# Mutational analysis of a minibinder against glycine cleavage system H protein

The target is the lipoyl-binding domain of glycine cleavage system H protein from Thermobifida fusca.

Target sequence: IATVGITAFAAEALGDIVYVEPPEVGSTVTAGESCGEIESHKSVSELYSPVDGEVVDVNQAAVDDPELIGSDPYGRGWLFKVE

Starting minibinder sequence: SEVLLEFKEEDKDGNIVEIRLERLESGNFLAEFEIFSDRASIDVDFQPDKDSAVEVLDEMAEFMKKIAEKFPELKELKDKFLVSAEEAKRRANQ

All structures and binding outcomes described here come from computation, not from measurement.

## 1. Mutant Q47E

Q47E, in the binder's fourth strand, is predicted to be harmless, ranking about level with its parent, the starting design. Both glutamine and glutamate form a backbone-to-backbone hydrogen bond with target T3. That bond does not involve the side chain, which may explain why the added negative charge is tolerated. The parent is retained.

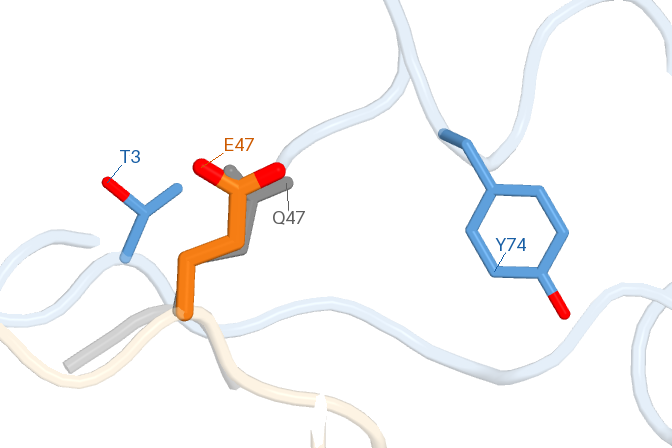
Q47E is shown with target T3 and Y74, with the old side chain in gray, the new one in orange and target residues in blue. The close-ups each come from a single predicted structure, whose polar contacts are dashed; the text goes by what most predictions agree on, which may be fewer bonds.

## 2. Mutant F33I

The prediction for F33I, in the third strand, is neutral. Binder F33 only grazes target T7, and isoleucine makes no lasting contact with the target, so there appears to be little to lose. Nearby, binder D43 gains contact with target T7 while binder F46 loses target V51. The mutation is not carried forward.

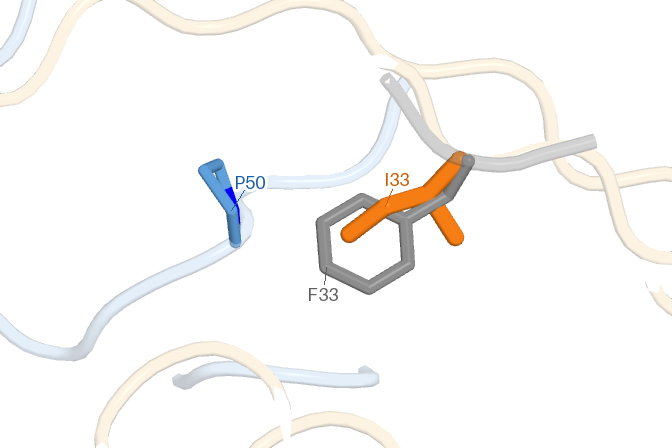
F33I is shown with target P50.

## 3. Mutant E32A

Shortening a third-strand side chain with E32A is also predicted to be harmless. Binder E32 lies against target Y74 and hydrogen-bonds to it, whereas alanine only brushes target T7. The glutamate's interactions therefore seem dispensable in this parent, which stays in place.

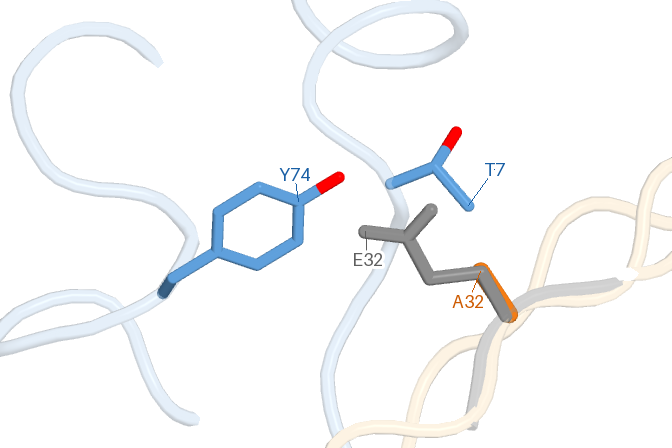
E32A is shown with target T7 and Y74.

## 4. Mutant D45W

D45W, in the fourth strand, is predicted to be very helpful. Binder D45 pairs its backbone with target G5, hydrogen-bonds to the backbone of target I6 and rests against target G5 and Y74. Tryptophan preserves these interactions, extends the packing to target T3, V4, I6, P73 and W78, and adds a hydrogen bond to the backbone of target P73.

Target G5 has no side chain, which probably leaves room for a large ring between its strand and the neighboring loop residues. An indole can cover this largely nonpolar surface and donate a hydrogen bond, without the cost of burying a carboxylate. This mutant becomes the parent.

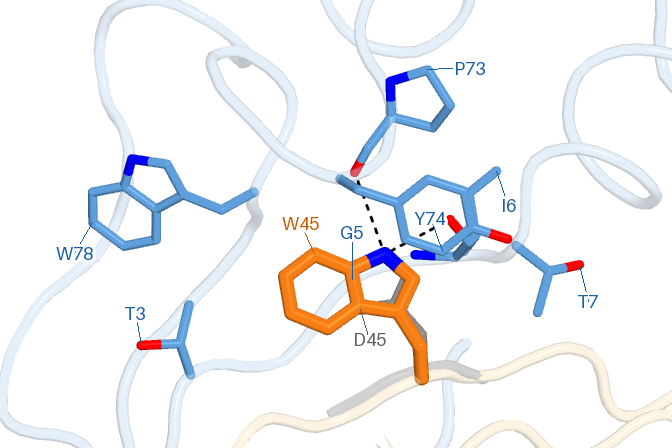
D45W is shown with target T3, G5, I6, T7, P73, Y74 and W78.

## 5. Mutant E32Y

On the new parent, E32Y is predicted to be harmful. Tyrosine gives up the glutamate's hydrogen bond and packing with target Y74 and only skims target T7. Binder L30 also loses contact with target Y74. Since alanine is tolerated here, albeit in the earlier parent, the bulk of the ring may matter more than the missing bond. The parent keeps E32.

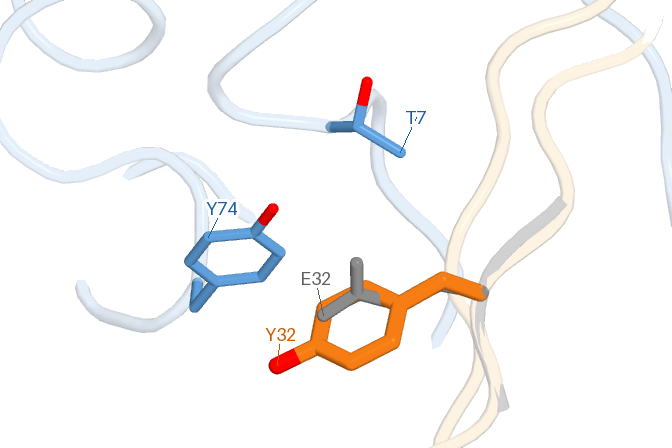
E32Y is shown with target T7 and Y74.

## 6. Mutant D49I

D49I, in the loop after the fourth strand, makes no appreciable predicted difference. In this parent the aspartate rests against target I1, while isoleucine forms a backbone-to-backbone hydrogen bond with it. Elsewhere, binder E32 loses its hydrogen bond to target Y74. These changes may offset each other or may both be minor, and the mutation is not kept.

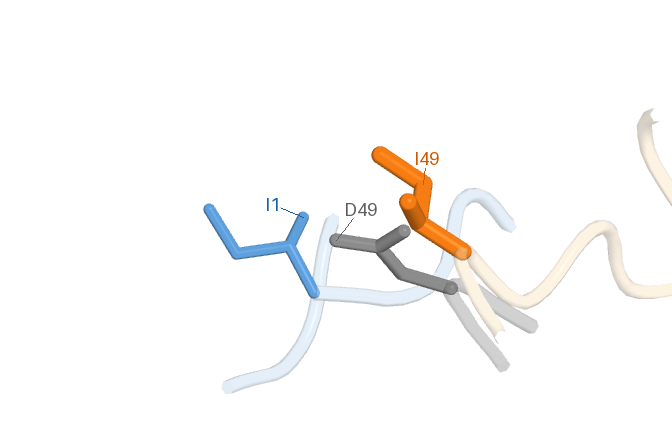
D49I is shown with target I1.

## 7. Mutant S41T

The conservative fourth-strand mutation S41T is predicted to be harmless. Serine makes only glancing contact with target S45, E46 and Y48, and threonine only with target Y48. The extra methyl group apparently finds little to engage at this margin of the interface. The parent is unchanged.

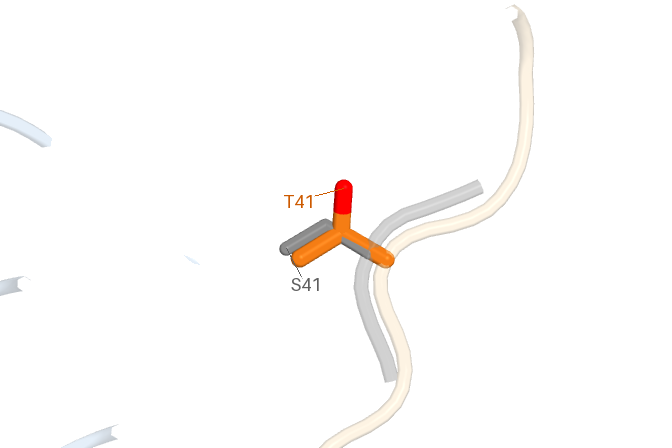
S41T is shown with no target residue near enough to draw.

## 8. Mutant Q47E/E62N

Together, Q47E and E62N are predicted to be helpful. Binder E47 keeps the backbone hydrogen bond with target T3. In the binder's first helix, E62 has no persistent target contact, and N62 only grazes target A31. Binder D49 regains a hydrogen bond to the backbone of target I1, while binder K66 loses its salt bridge with target D52.

These contacts do not clearly explain the gain. Q47E alone is neutral in the starting design, but neither mutation is isolated in this parent, so the credit belongs to the pair. Both are carried forward.

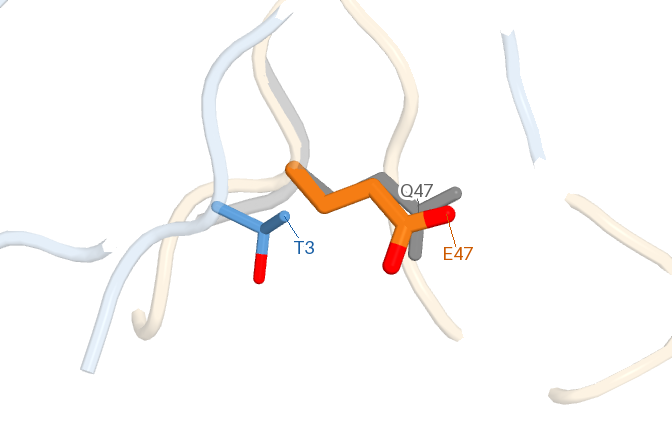
Q47E from the double mutant is shown with target T3.

## 9. Mutant W45F

Reducing the ring size with W45F is predicted to be harmful. Phenylalanine retains the backbone pairing with target G5 and still lies against target V4, G5, I6 and Y74. It no longer reaches target T3, P73 or W78, and the hydrogen bonds to the backbones of target I6 and P73 disappear. The site thus seems to reward the indole's size and hydrogen-bond donor beyond aromatic character alone. W45 stays.

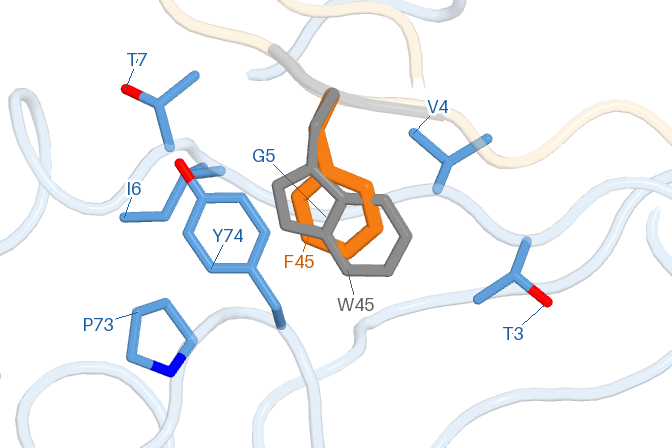
W45F is shown with target T3, V4, G5, I6, T7, P73 and Y74.

## 10. Mutant L30Y

A harmful effect is predicted for L30Y, in the third strand. Leucine and tyrosine both contact target Y74, but their neighbors fare differently. In the mutant, binder E32 loses its hydrogen bond and packing with target Y74, and binder E34 loses its hydrogen bond to target T7. The larger ring may displace side chains along this strand. The parent keeps L30.

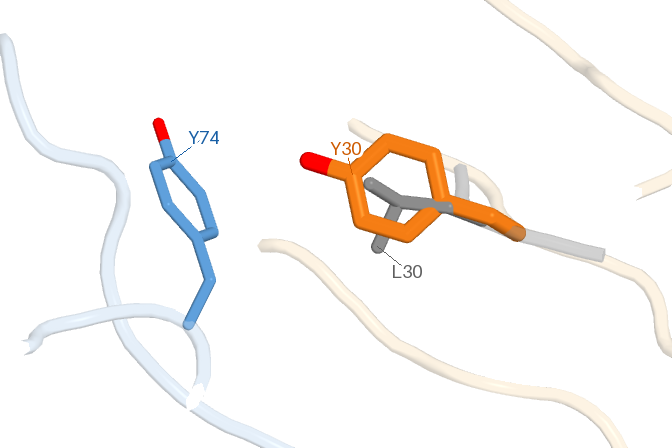
L30Y is shown with target Y74.

## 11. Mutant F63P/K70R

F63P and K70R, both in the first helix, are predicted to be very harmful in combination. Binder F63 covers target loop residues A31, G32, S49 and P50, whereas proline contacts only target P50 and V51. Binder K70 makes only marginal contacts, while arginine lies against target G32 and E33 and hydrogen-bonds to the G32 backbone. Binder E34 also loses target T7 and F9.

Proline removes the aromatic surface and tends to disrupt helices, making it a plausible cause, although the two mutations are not separated. Neither is kept.

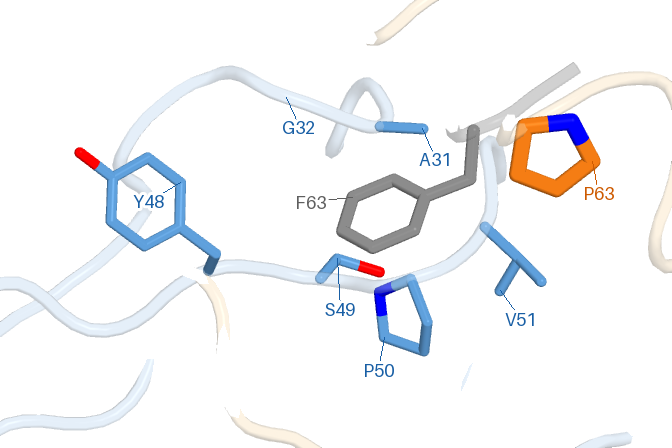
F63P is shown with target A31, G32, Y48, S49, P50 and V51.

## 12. Mutant F63M/K70R

Pairing F63M with K70R is predicted to be harmful. Of the phenylalanine's contacts, methionine retains only target P50, and binder R70 merely brushes target G32 and Y48. The salt bridge from binder K66 to target D52 returns without rescuing the mutant. Methionine suits a helix, so the loss may reflect poorer coverage by a flexible chain than by a flat ring, though K70R could contribute. The parent stands.

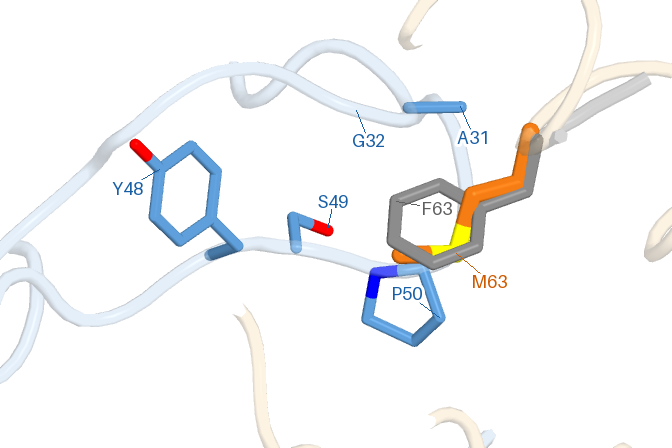
F63M is shown with target A31, G32, Y48, S49 and P50.

## 13. Mutant F63Y

F63Y on its own is predicted to be very harmful. Tyrosine contacts the same target residues as phenylalanine, A31, G32, S49 and P50, so its direct contacts do not explain the result. Elsewhere, binder I67 loses target G32, and binder E34 loses its hydrogen bond to target T7. One possibility is that the added hydroxyl is crowded or buried without a partner. F63 is retained.

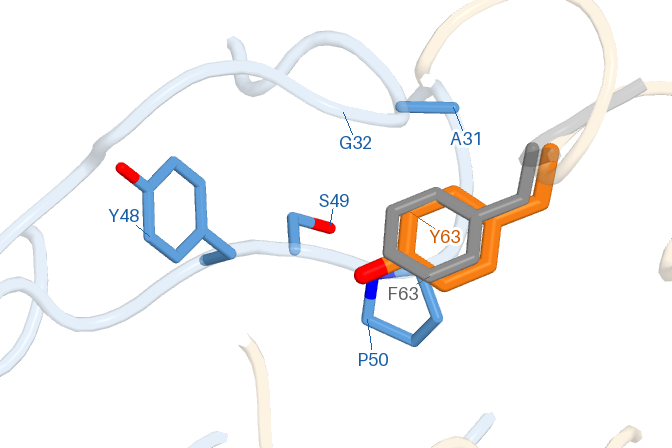
F63Y is shown with target A31, G32, Y48, S49 and P50.

## 14. Mutant D43G

Removing a fourth-strand side chain with D43G is predicted to be helpful. The aspartate rests against target A10, whereas glycine forms a backbone-to-backbone hydrogen bond with target T7, extending the pairing already made with target T3 and G5. Binder W45 gains contact with target T7, and binder I67 and K70 settle against target Y48, although binder L30 loses target Y74 and binder F63 loses target A31.

Without the charged side chain, the strand can probably approach the target more closely. This mutant becomes the parent.

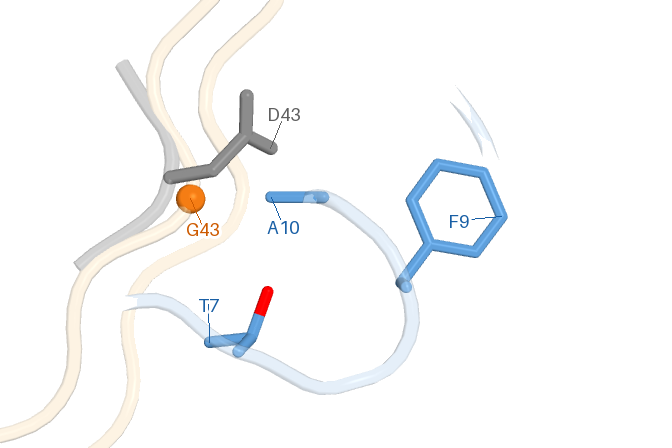
D43G is shown with target T7, F9 and A10.

## 15. Mutant K50S

The loop mutation K50S is predicted to be harmless. Neither lysine nor serine makes sustained contact with the target, consistent with a position that contributes little to the interface. Binder I67 loses its contact with target Y48 at no evident cost. The parent is unchanged.

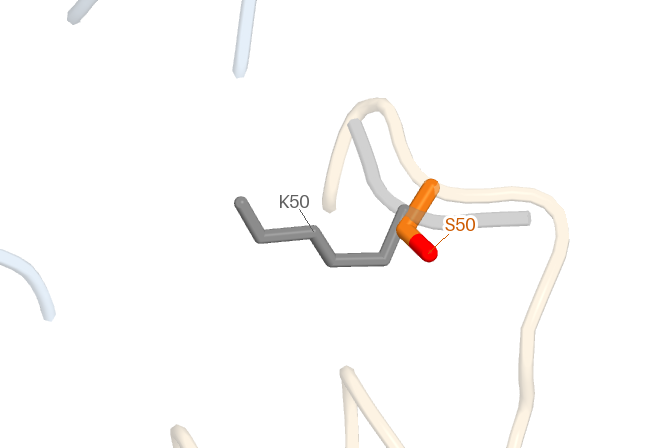
K50S is shown with no target residue near enough to draw.

## 16. Mutant F46N/K66M

The combination of F46N and K66M is predicted to be very harmful. In the parent, F46 on the fourth strand lies against target V4, P50 and V51, and K66 on the first helix touches target A31. The mutant cannot be placed reliably on the target, so its contacts are unknown. A small polar amide would be a poor match for that hydrophobic patch, but the effect of F46N cannot be separated from that of K66M. Both are dropped.

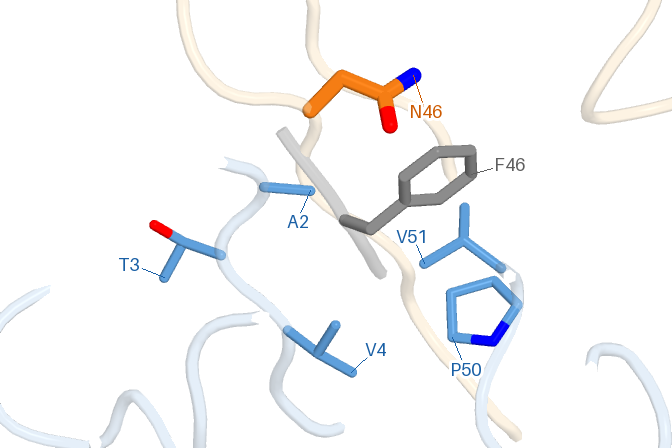
F46N, overlaid on the parent's pose, is shown with target A2, T3, V4, P50 and V51.

## 17. Mutant D49G

A neutral outcome is predicted for D49G. Binder D49 lies against target I1 and hydrogen-bonds to its backbone, while glycine hardly reaches it. Taken with the tolerance of isoleucine, this suggests that the interface depends little on the side chain at this loop position. The parent keeps D49.

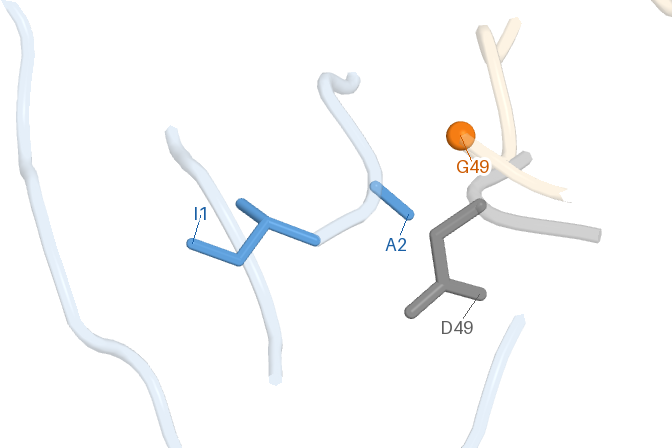
D49G is shown with target I1 and A2.

## 18. Mutant P48Y

P48Y, in the same binder loop, is predicted to be harmless but of no benefit. Proline only grazes target A2, whereas tyrosine lies against target I1 and A2. Binder N62 gains a hydrogen bond to target D52, but binder F46 loses target V4 and binder I67 loses target Y48. Gains at the edge may be balanced by these losses, and the mutation is not kept.

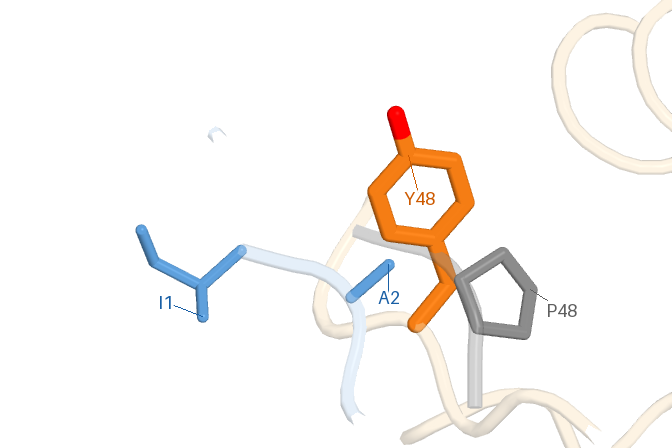
P48Y is shown with target I1 and A2.

## Final design and target preferences

The best design carries D43G, D45W, Q47E and E62N. It is predicted to be far better than the starting design, and its interface is modelled with confidence.

Final sequence: SEVLLEFKEEDKDGNIVEIRLERLESGNFLAEFEIFSDRASIGVWFEPDKDSAVEVLDEMANFMKKIAEKFPELKELKDKFLVSAEEAKRRANQ

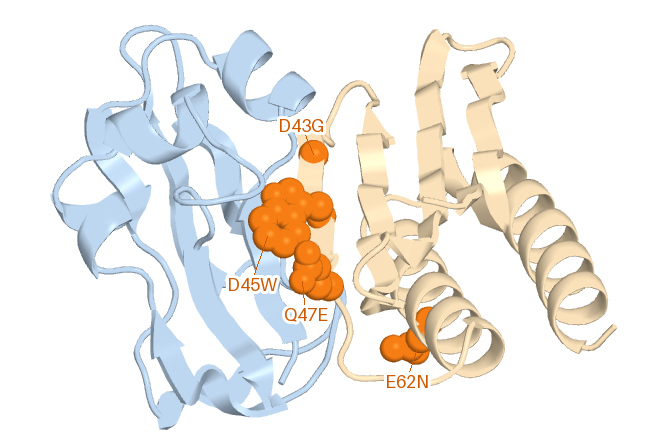
The final complex is shown with the target in pale blue, the binder in pale orange and the side chains that differ from the start as orange spheres.

The predictions favor a binder strand that pairs with the target backbone, joining binder positions 43, 45 and 47 to target T7, G5 and T3, respectively. Tryptophan at binder position 45 gives the largest gain, spanning the target strand and target P73, Y74 and W78, and phenylalanine does not fully replace it. Glycine is preferred to aspartate at position 43, probably because it allows a closer approach. Binder E47 and N62 are favored as a pair, for reasons the contacts leave open.

Around target P50, the predictions favor nonpolar rings at binder positions 46 and 63. Every mutant that replaces either phenylalanine fares worse, although only F63Y isolates the effect. Binder positions 33, 41, 48, 49 and 50 tolerate the substitutions tried but gain nothing from them. The predictions argue against tyrosine at binder positions 30 and 32, near target Y74, and especially at position 63. With less certainty, they also argue against proline or methionine at position 63 and a small polar side chain at position 46.